Biochemist: The target is a bacterial transcription regulator TrmB N-terminal domain-containing protein: MNNDHAKPSMNQEIFKLGFGVETISVYLLCCGLTDQGAVISTKNLLGVWNGKPEALYEGIKILEERNILLKIISDLEDKSVYKLTDIKSWKP

The starting nanobody, numbered sequentially, is: QVQLVESGGGLVQAGGSLRLSCAASGSTSSIFLRGWYRQAPGKQRELVAVIHLGVMTFYADSVEGRSTISSDNAKNTVYLQLSSLKPEDTAVYYCNAQVEDPRNGGLAVQYWGQGTQVTVSS

Predicted structure:
Amino acid sequence: MNNDHAKPSMNQEIFKLGFGVETISVYLLCCGLTDQGAVISTKNLLGVWNGKPEALYEGIKILEERNILLKIISDLEDKSVYKLTDIKSWKP
Amino acid sequence: QVQLVESGGGLVQAGGSLRLSCAASGSTSSIFLRGWYRQAPGKQRELVAVIHLGVMTFYADSVEGRSTISSDNAKNTVYLQLSSLKPEDTAVYYCNAQVEDPRNGGLAVQYWGQGTQVTVSS
């Protein structure tokens, strides 16, 4: 039986896309939240982010543009919720 | 510049354990991610485990539950503990570090060690 739904969320292909350190760090934090069973939300990401909020927002934007992160709840202010996508949907 | 030196490889019986070490030297203060990859004969190099900022860890499915990555920042060393080893774990294991290079526009730059052989006999 293939347990794809329990697969680790982190995919090593992230390191081949030419991203900067902060974007890679945002991705890894999203993976960490997912692995802990937590929601990937702007609030949760801000709670674990050690840098300037602007860098976090830019990292999220870059990951969305490449279809690595999918916004699944769009709400006013900082209530957005995201999901990591399968590697097959990523834009190289 | 970062230099990485692996140690701890060798021959081990199936079911056994090994601890791999990777010491980093040079400009190590900007390392944000450390990890281990492996390459078996005739296969592509695959990720085994990574540790982000010395705290957050991620593992490949093939070693989940049988491996532990950890770091000692004071010694600039990352460790990979492998247990319940199987013949299919036979490979050259490579240490990897990713750093921000200010001269590279903020892109991550990867450094690799020379590799250490792990051979698991049945």

Structural biologist: Every structure and effect on binding here is computed rather than measured.

Biochemist: What does F58I/E100I do to the binder?

Structural biologist: Phe58 in CDR2 rests against the target's Met10, Leu28, Cys31 and Gly32, and Glu100 in CDR3 against its Val21. Predicted affinity is lower, with no reliable pose. Isoleucine may cover less surface than the ring, but the two changes cannot be separated.

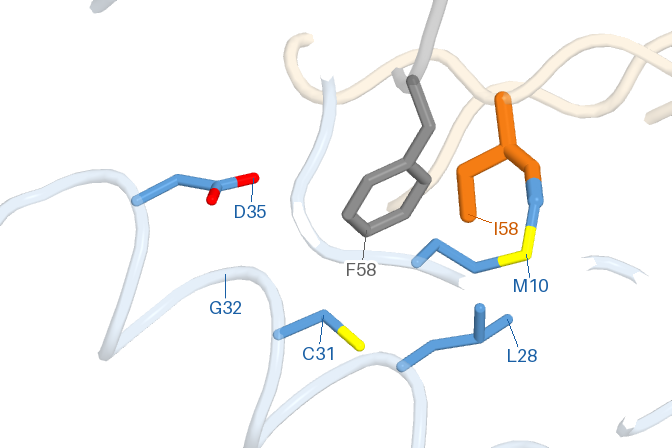
F58I, with the old side chain gray, the new one orange, and target Met10, Leu28, Cys31 and Gly32 blue. Throughout, dashed lines are the polar contacts of just the one model drawn; some don't hold up in repeat predictions, and the text doesn't count them.

Biochemist: And V50F/Q98M?

Structural biologist: Val50 in CDR2 grazes target Met10, while Gln98 in CDR3 lies against target Phe15. Computed binding goes down, and the binder's placement is uncertain. Added bulk or the lost amide could be responsible.

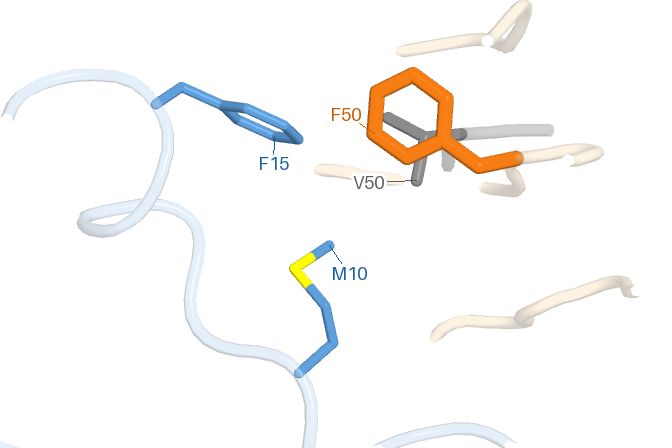
V50F beside target Met10 and Phe15.

Biochemist: What about Q98I alone?

Structural biologist: This replaces the amide beside target Phe15 with a branched hydrocarbon. It is predicted to be harmful, and no dependable pose emerges. An aromatic neighbour apparently does not make this a site for a greasy residue.

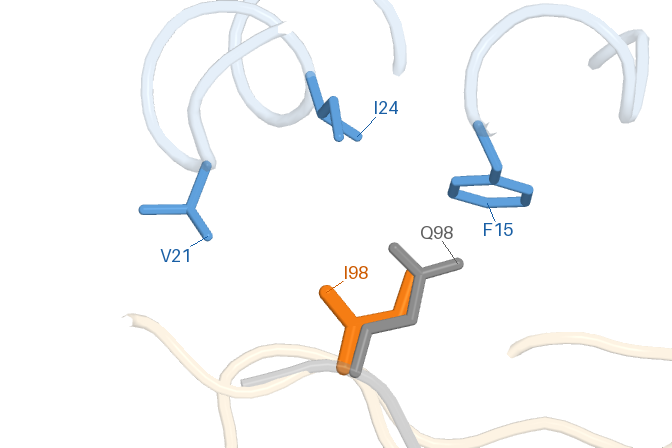
Q98I with target Phe15, Val21 and Ile24.

Biochemist: And the smaller Q98V?

Structural biologist: Valine also removes the glutamine that meets target Phe15. Predicted affinity decreases, again without a settled pose, suggesting that glutamine's reach or polarity matters.

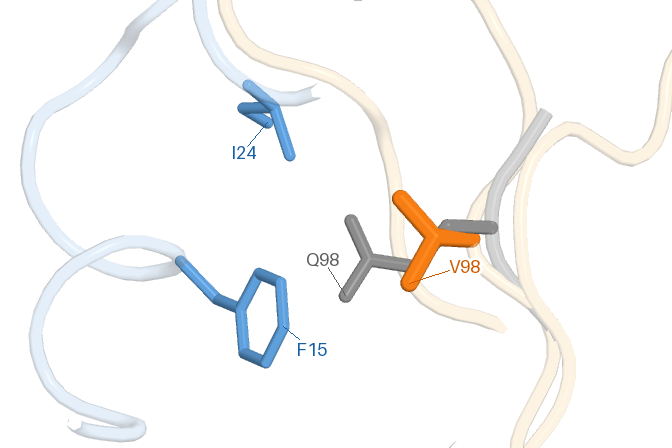
Q98V laid onto the earlier pose, near target Phe15 and Ile24.

Biochemist: How does F58K fare?

Structural biologist: It swaps the ring lying on target Met10, Leu28, Cys31 and Gly32 for a flexible, charged chain. Computed binding goes down. The new contacts are uncertain, but a charge probably suits that largely nonpolar patch poorly.

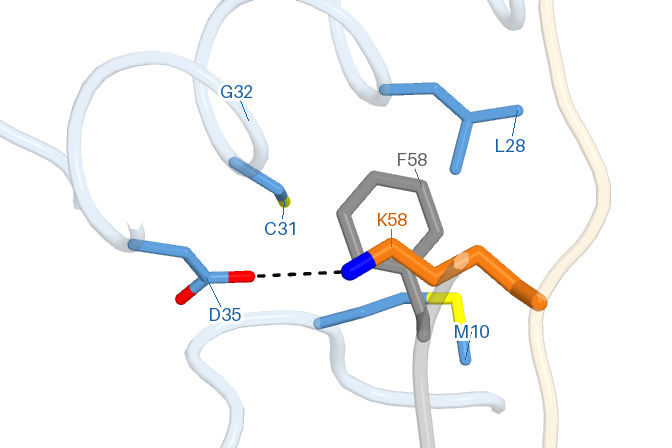
F58K with target Met10, Leu28, Cys31 and Gly32.

Biochemist: What happens with E100K/A108I?

Structural biologist: In CDR3, Glu100 touches target Val21, and Ala108 brushes target Phe19, Gly20, Val21 and Ile24. The pair is predicted to be harmful. Without a trustworthy pose, the contacts cannot distinguish charge reversal from added bulk as the cause.

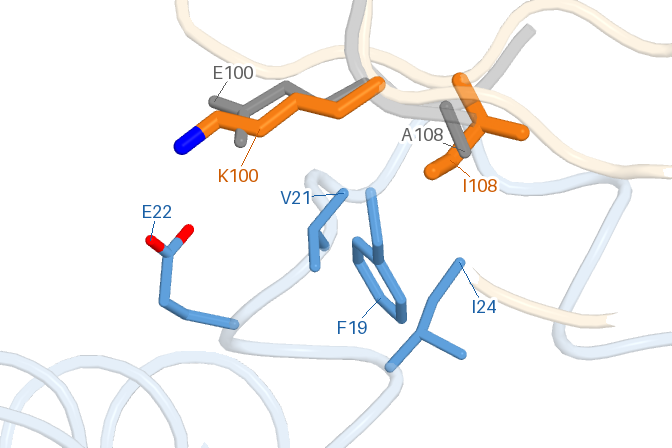
E100K/A108I near target Phe19, Val21, Glu22 and Ile24.

Biochemist: And Q98G/L107F?

Structural biologist: Gln98 meets target Phe15, and Leu107, also in CDR3, meets target Phe19. Predicted affinity is lower, so the starting design remains the incumbent. The pose is unresolved; glycine may loosen the loop, though neither change is isolated.

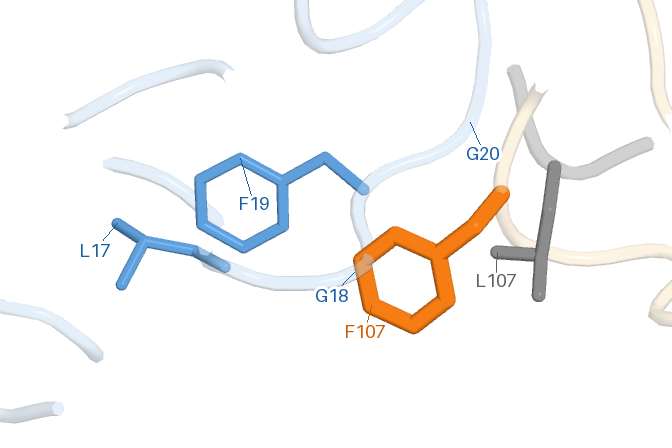
L107F laid onto the earlier pose, beside target Gly18, Phe19 and Gly20.

Biochemist: What does H52F do?

Structural biologist: His52 in CDR2 hydrogen-bonds to target Ser25 and sits against both it and Leu28. Predicted affinity is far higher, and this variant becomes the incumbent. Phe52 nestles against target Val21, Ile24 and Leu28, a hydrophobic helix face that probably favors a nonpolar ring over histidine.

The pose also shifts. Binder Phe32, Tyr37 and Leu47 gain contacts with target Gly20, Lys16 and Phe15, respectively. Leu47 loses target Met10 and its backbone hydrogen bond to target Gln12, and Phe58 leaves target Cys31.

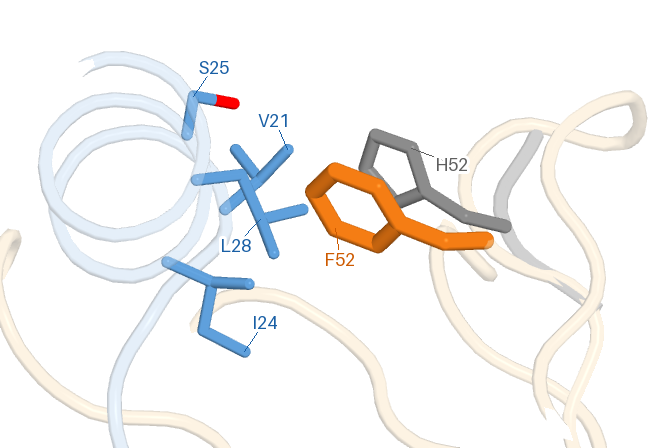
H52F, with the old binder laid onto the new pose, near target Val21, Ile24, Ser25 and Leu28.

Biochemist: How about F32Y/Q98R on that background?

Structural biologist: Phe32 in CDR1 covers target Gly20 and Val21, and Gln98 now hydrogen-bonds to the backbone of target Phe15. Computed binding goes down sharply, leaving no reliable pose. Arginine may disrupt that bond, or the added hydroxyl may fit poorly.

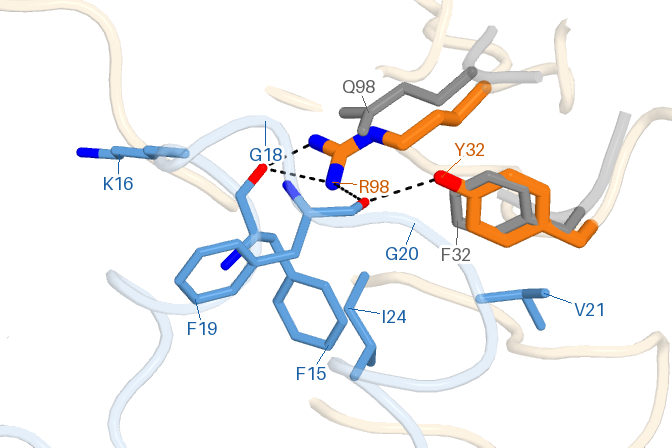
F32Y/Q98R with target Phe15, Gly20 and Val21.

Biochemist: And F58M?

Structural biologist: In the incumbent, Phe58 spans target Met10, Phe15 and Leu28. Predicted affinity is much lower. Met58 keeps the first two and reaches target Gln12, while binder Met56 takes up Leu28. Hydrophobicity alone seems insufficient: the flat, rigid ring probably matters.

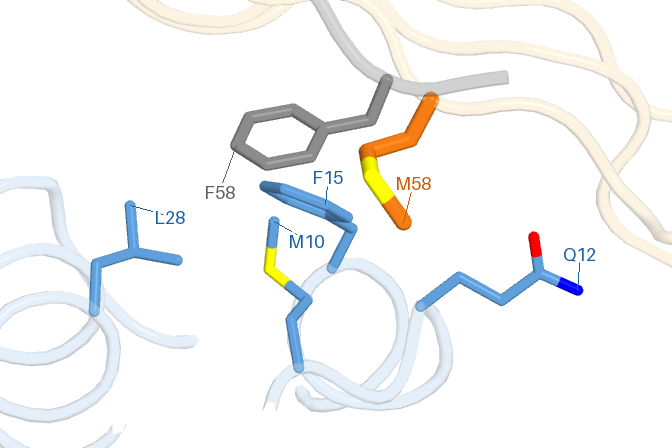
F58M among target Met10, Gln12, Phe15 and Leu28.

Biochemist: What comes of L107Y/Q110T?

Structural biologist: Both CDR3 residues make only glancing contact, Leu107 with target Gly18, Phe19 and Gly20, and Gln110 with target Lys16 and Gly18. Predicted affinity increases greatly, and both changes are carried forward. Tyr107 lies against target Phe19 and Ile62, while Thr110 has no persistent partner. Binder Glu100 also gains contact with target Val21 and a hydrogen bond to its backbone. The larger ring plausibly anchors the loop, although Thr110 could contribute indirectly.

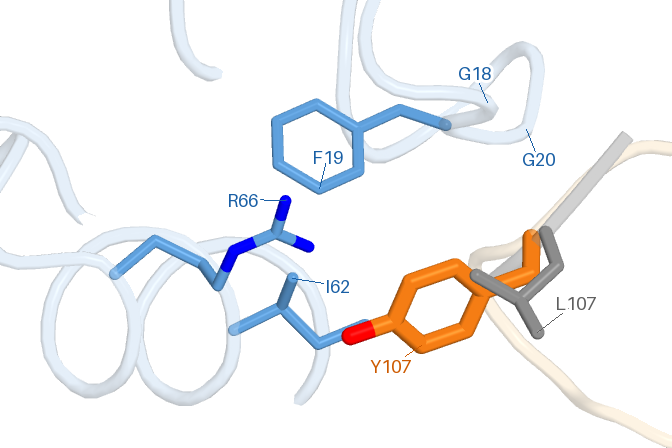
L107Y with target Phe19, Ile62 and Arg66.

Biochemist: And Q98D/A108Y?

Structural biologist: Gln98 bonds to the backbone of target Phe15, and Ala108 shares a backbone-to-backbone hydrogen bond with target Gly18. The pair is predicted to be very harmful, and the binder cannot be placed with confidence. Aspartate may be too short, tyrosine too bulky, or both.

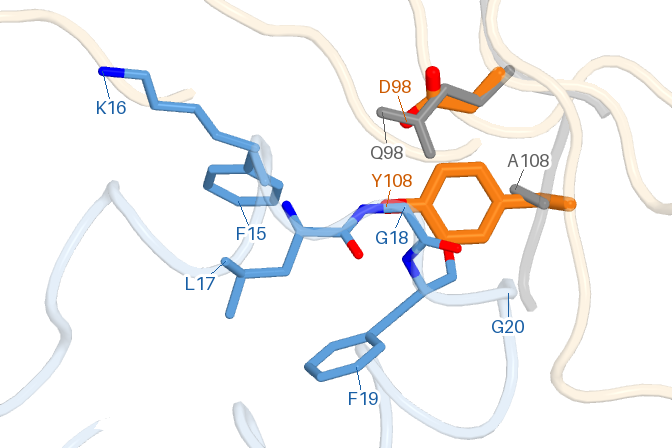
Q98D/A108Y laid onto the earlier pose, near target Phe15, Gly18 and Phe19.

Biochemist: What about E100N/G105P?

Structural biologist: Glu100 touches target Gly20 and Val21 and bonds to the latter's backbone, but sits near the like charge of target Glu22. Gly105 in CDR3 skims target Glu58 and Ile62. Computed binding goes up, making this the incumbent. Asn100 keeps the bond to Val21 and adds one to Glu22, while Pro105 skims the same residues as before. Replacing repulsion with a hydrogen bond is a likely reason, though proline may also stiffen the loop.

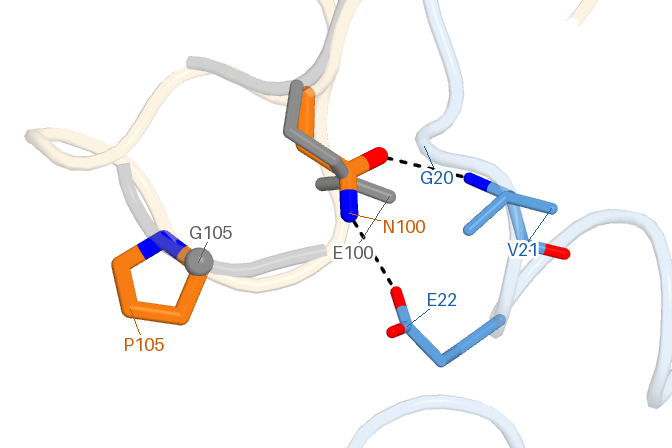
E100N/G105P with target Gly20, Val21 and Glu22.

Biochemist: How does F32V/V50L compare?

Structural biologist: Phe32 covers target Gly20 and Val21, and Val50 now meets target Phe15. Predicted affinity decreases. Val32 retains only Val21, and Leu50 stays on Phe15. Binder Tyr37, Leu47 and Phe58 lose target Lys16, Phe15 and Leu28, respectively, although Phe58 gains target Gln12 and Asn100 settles against target Gly20 and Val21. The rearranged packing probably fits less well.

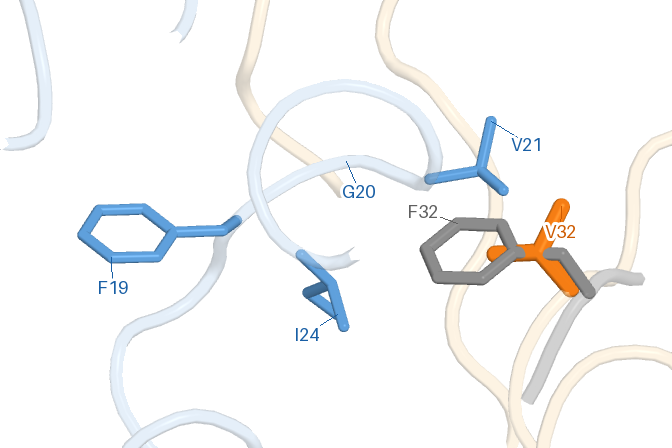
F32V beside target Gly20, Val21 and Ile24.

Biochemist: And F32W/Y59S?

Structural biologist: Phe32 has those same two partners, and Tyr59 in CDR2 makes a backbone hydrogen bond to target Gln12. Computed binding goes down. Trp32 adds target Ile24 and Ser59 keeps the bond, but binder Leu47 and Leu53 lose target Gln12 and Val21, respectively. The larger ring may displace its neighbours, or Tyr59 may have a supporting role.

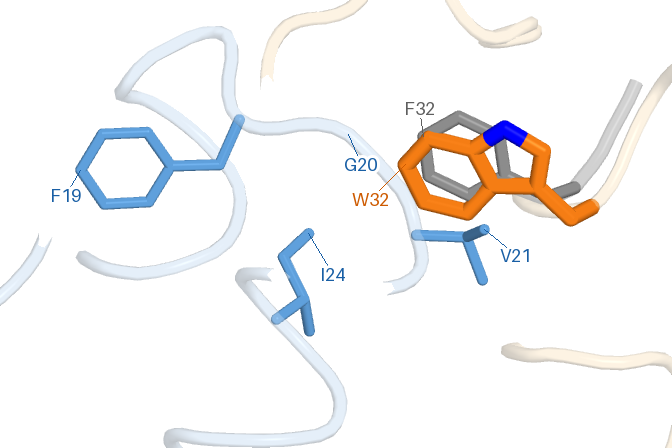
F32W beside target Gly20, Val21 and Ile24.

Biochemist: What does A108L do alone?

Structural biologist: Ala108 pairs its backbone with that of target Gly18. With leucine, predicted affinity is far lower and no convincing pose remains. Such closely approaching backbones probably leave little room beyond a methyl group.

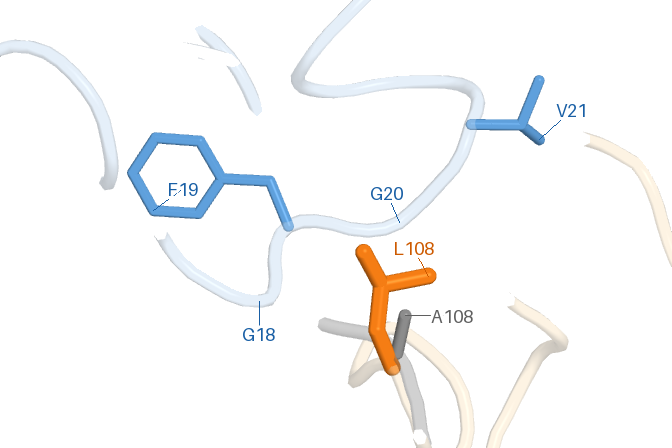
A108L laid onto the earlier pose, near target Gly18, Phe19 and Gly20.

Biochemist: And L53F/T57E?

Structural biologist: In CDR2, Leu53 leans on target Val21, while Thr57 has no lasting contact. The variant is predicted to be harmful. Phe53 still meets Val21 and Glu57 finds no steady partner, so the contacts do not explain the result.

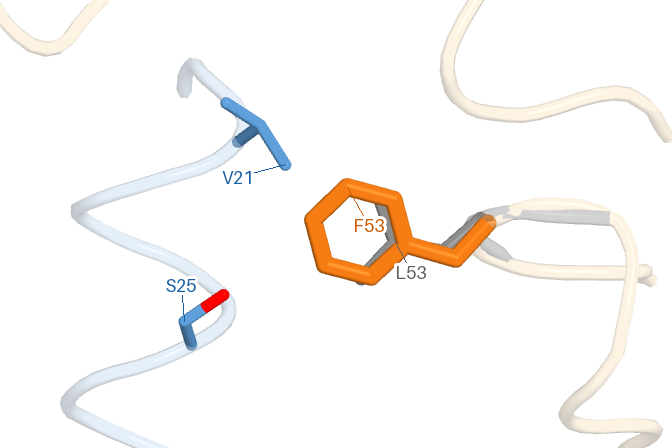
L53F near target Val21 and Ser25.

Biochemist: What about A108T?

Structural biologist: This puts a modest, branched side chain where alanine bonds to target Gly18. Computed binding goes down steeply. Thr108 keeps the backbone bond and presses against target Gly18 and Phe19, but binder Asn100 loses its bond to target Glu22. Even this much bulk may push CDR3 out of position.

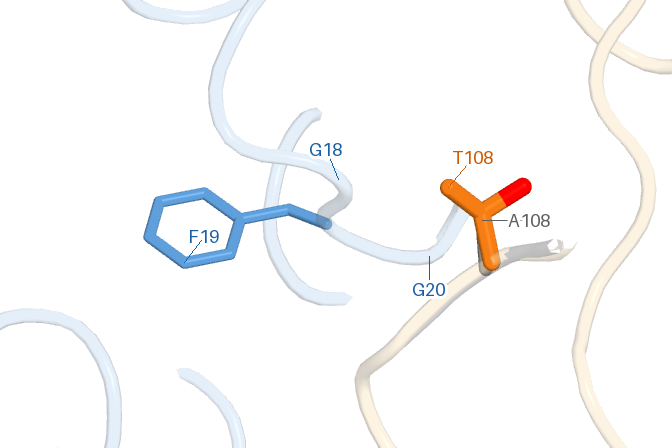
A108T with target Gly18, Phe19 and Gly20.

Biochemist: And G106V?

Structural biologist: Gly106 in CDR3 uses its backbone to hydrogen-bond with target Thr23 and the backbone of target Gly20. Predicted affinity is lower. Val106 keeps the Gly20 bond and reaches target Glu58 and Ile62, and binder Phe32 gains target Ile24. However, the Thr23 bond disappears and binder Tyr107 loses Ile62. Valine probably distorts the loop and competes with its neighbour.

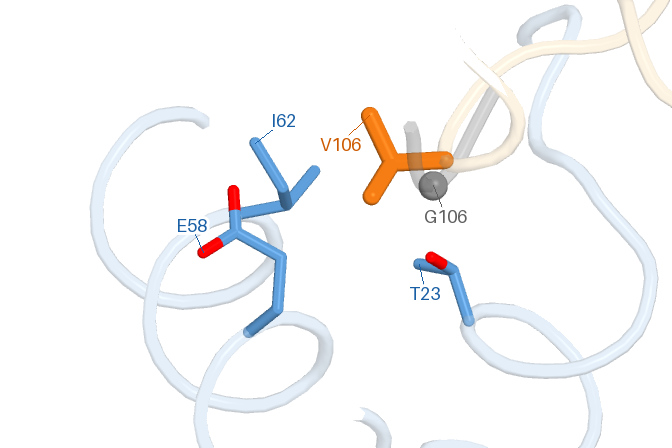
G106V with target Thr23, Glu58 and Ile62.

Biochemist: Which variant ranks best overall?

Structural biologist: The one carrying H52F/E100N/G105P/L107Y/Q110T, with a confidently modelled interface and far higher predicted affinity than the start: QVQLVESGGGLVQAGGSLRLSCAASGSTSSIFLRGWYRQAPGKQRELVAVIFLGVMTFYADSVEGRSTISSDNAKNTVYLQLSSLKPEDTAVYYCNAQVNDPRNPGYAVTYWGQGTQVTVSS

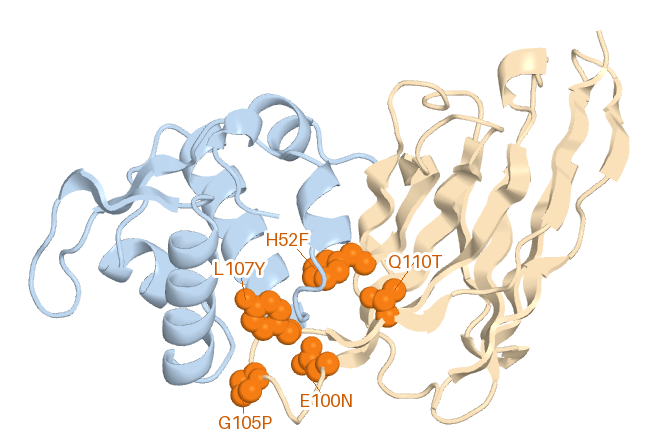
The final complex, with the target pale blue, the binder pale orange and the side chains that differ from the start as orange spheres.

Biochemist: So what does this target want from a binder?

Structural biologist: The predictions favor aromatic rings on its hydrophobic patches: binder Phe52 on target Val21, Ile24 and Leu28, and Phe58 on target Met10, Phe15 and Leu28. Paired changes also support Tyr107 against target Phe19 and Ile62, and keeping Phe32 over target Gly20 and Val21.

They also favor a CDR3 that follows the target's loop closely through hydrogen bonds. That means glutamine at binder position 98 for the backbone of target Phe15, probably neutral asparagine at 100 beside target Glu22, and small residues, Gly106 and Ala108, where the backbones meet. They argue against removing the ring at 58, replacing Gln98, or adding bulk at 106 or 108, even when the larger side chain makes new contacts.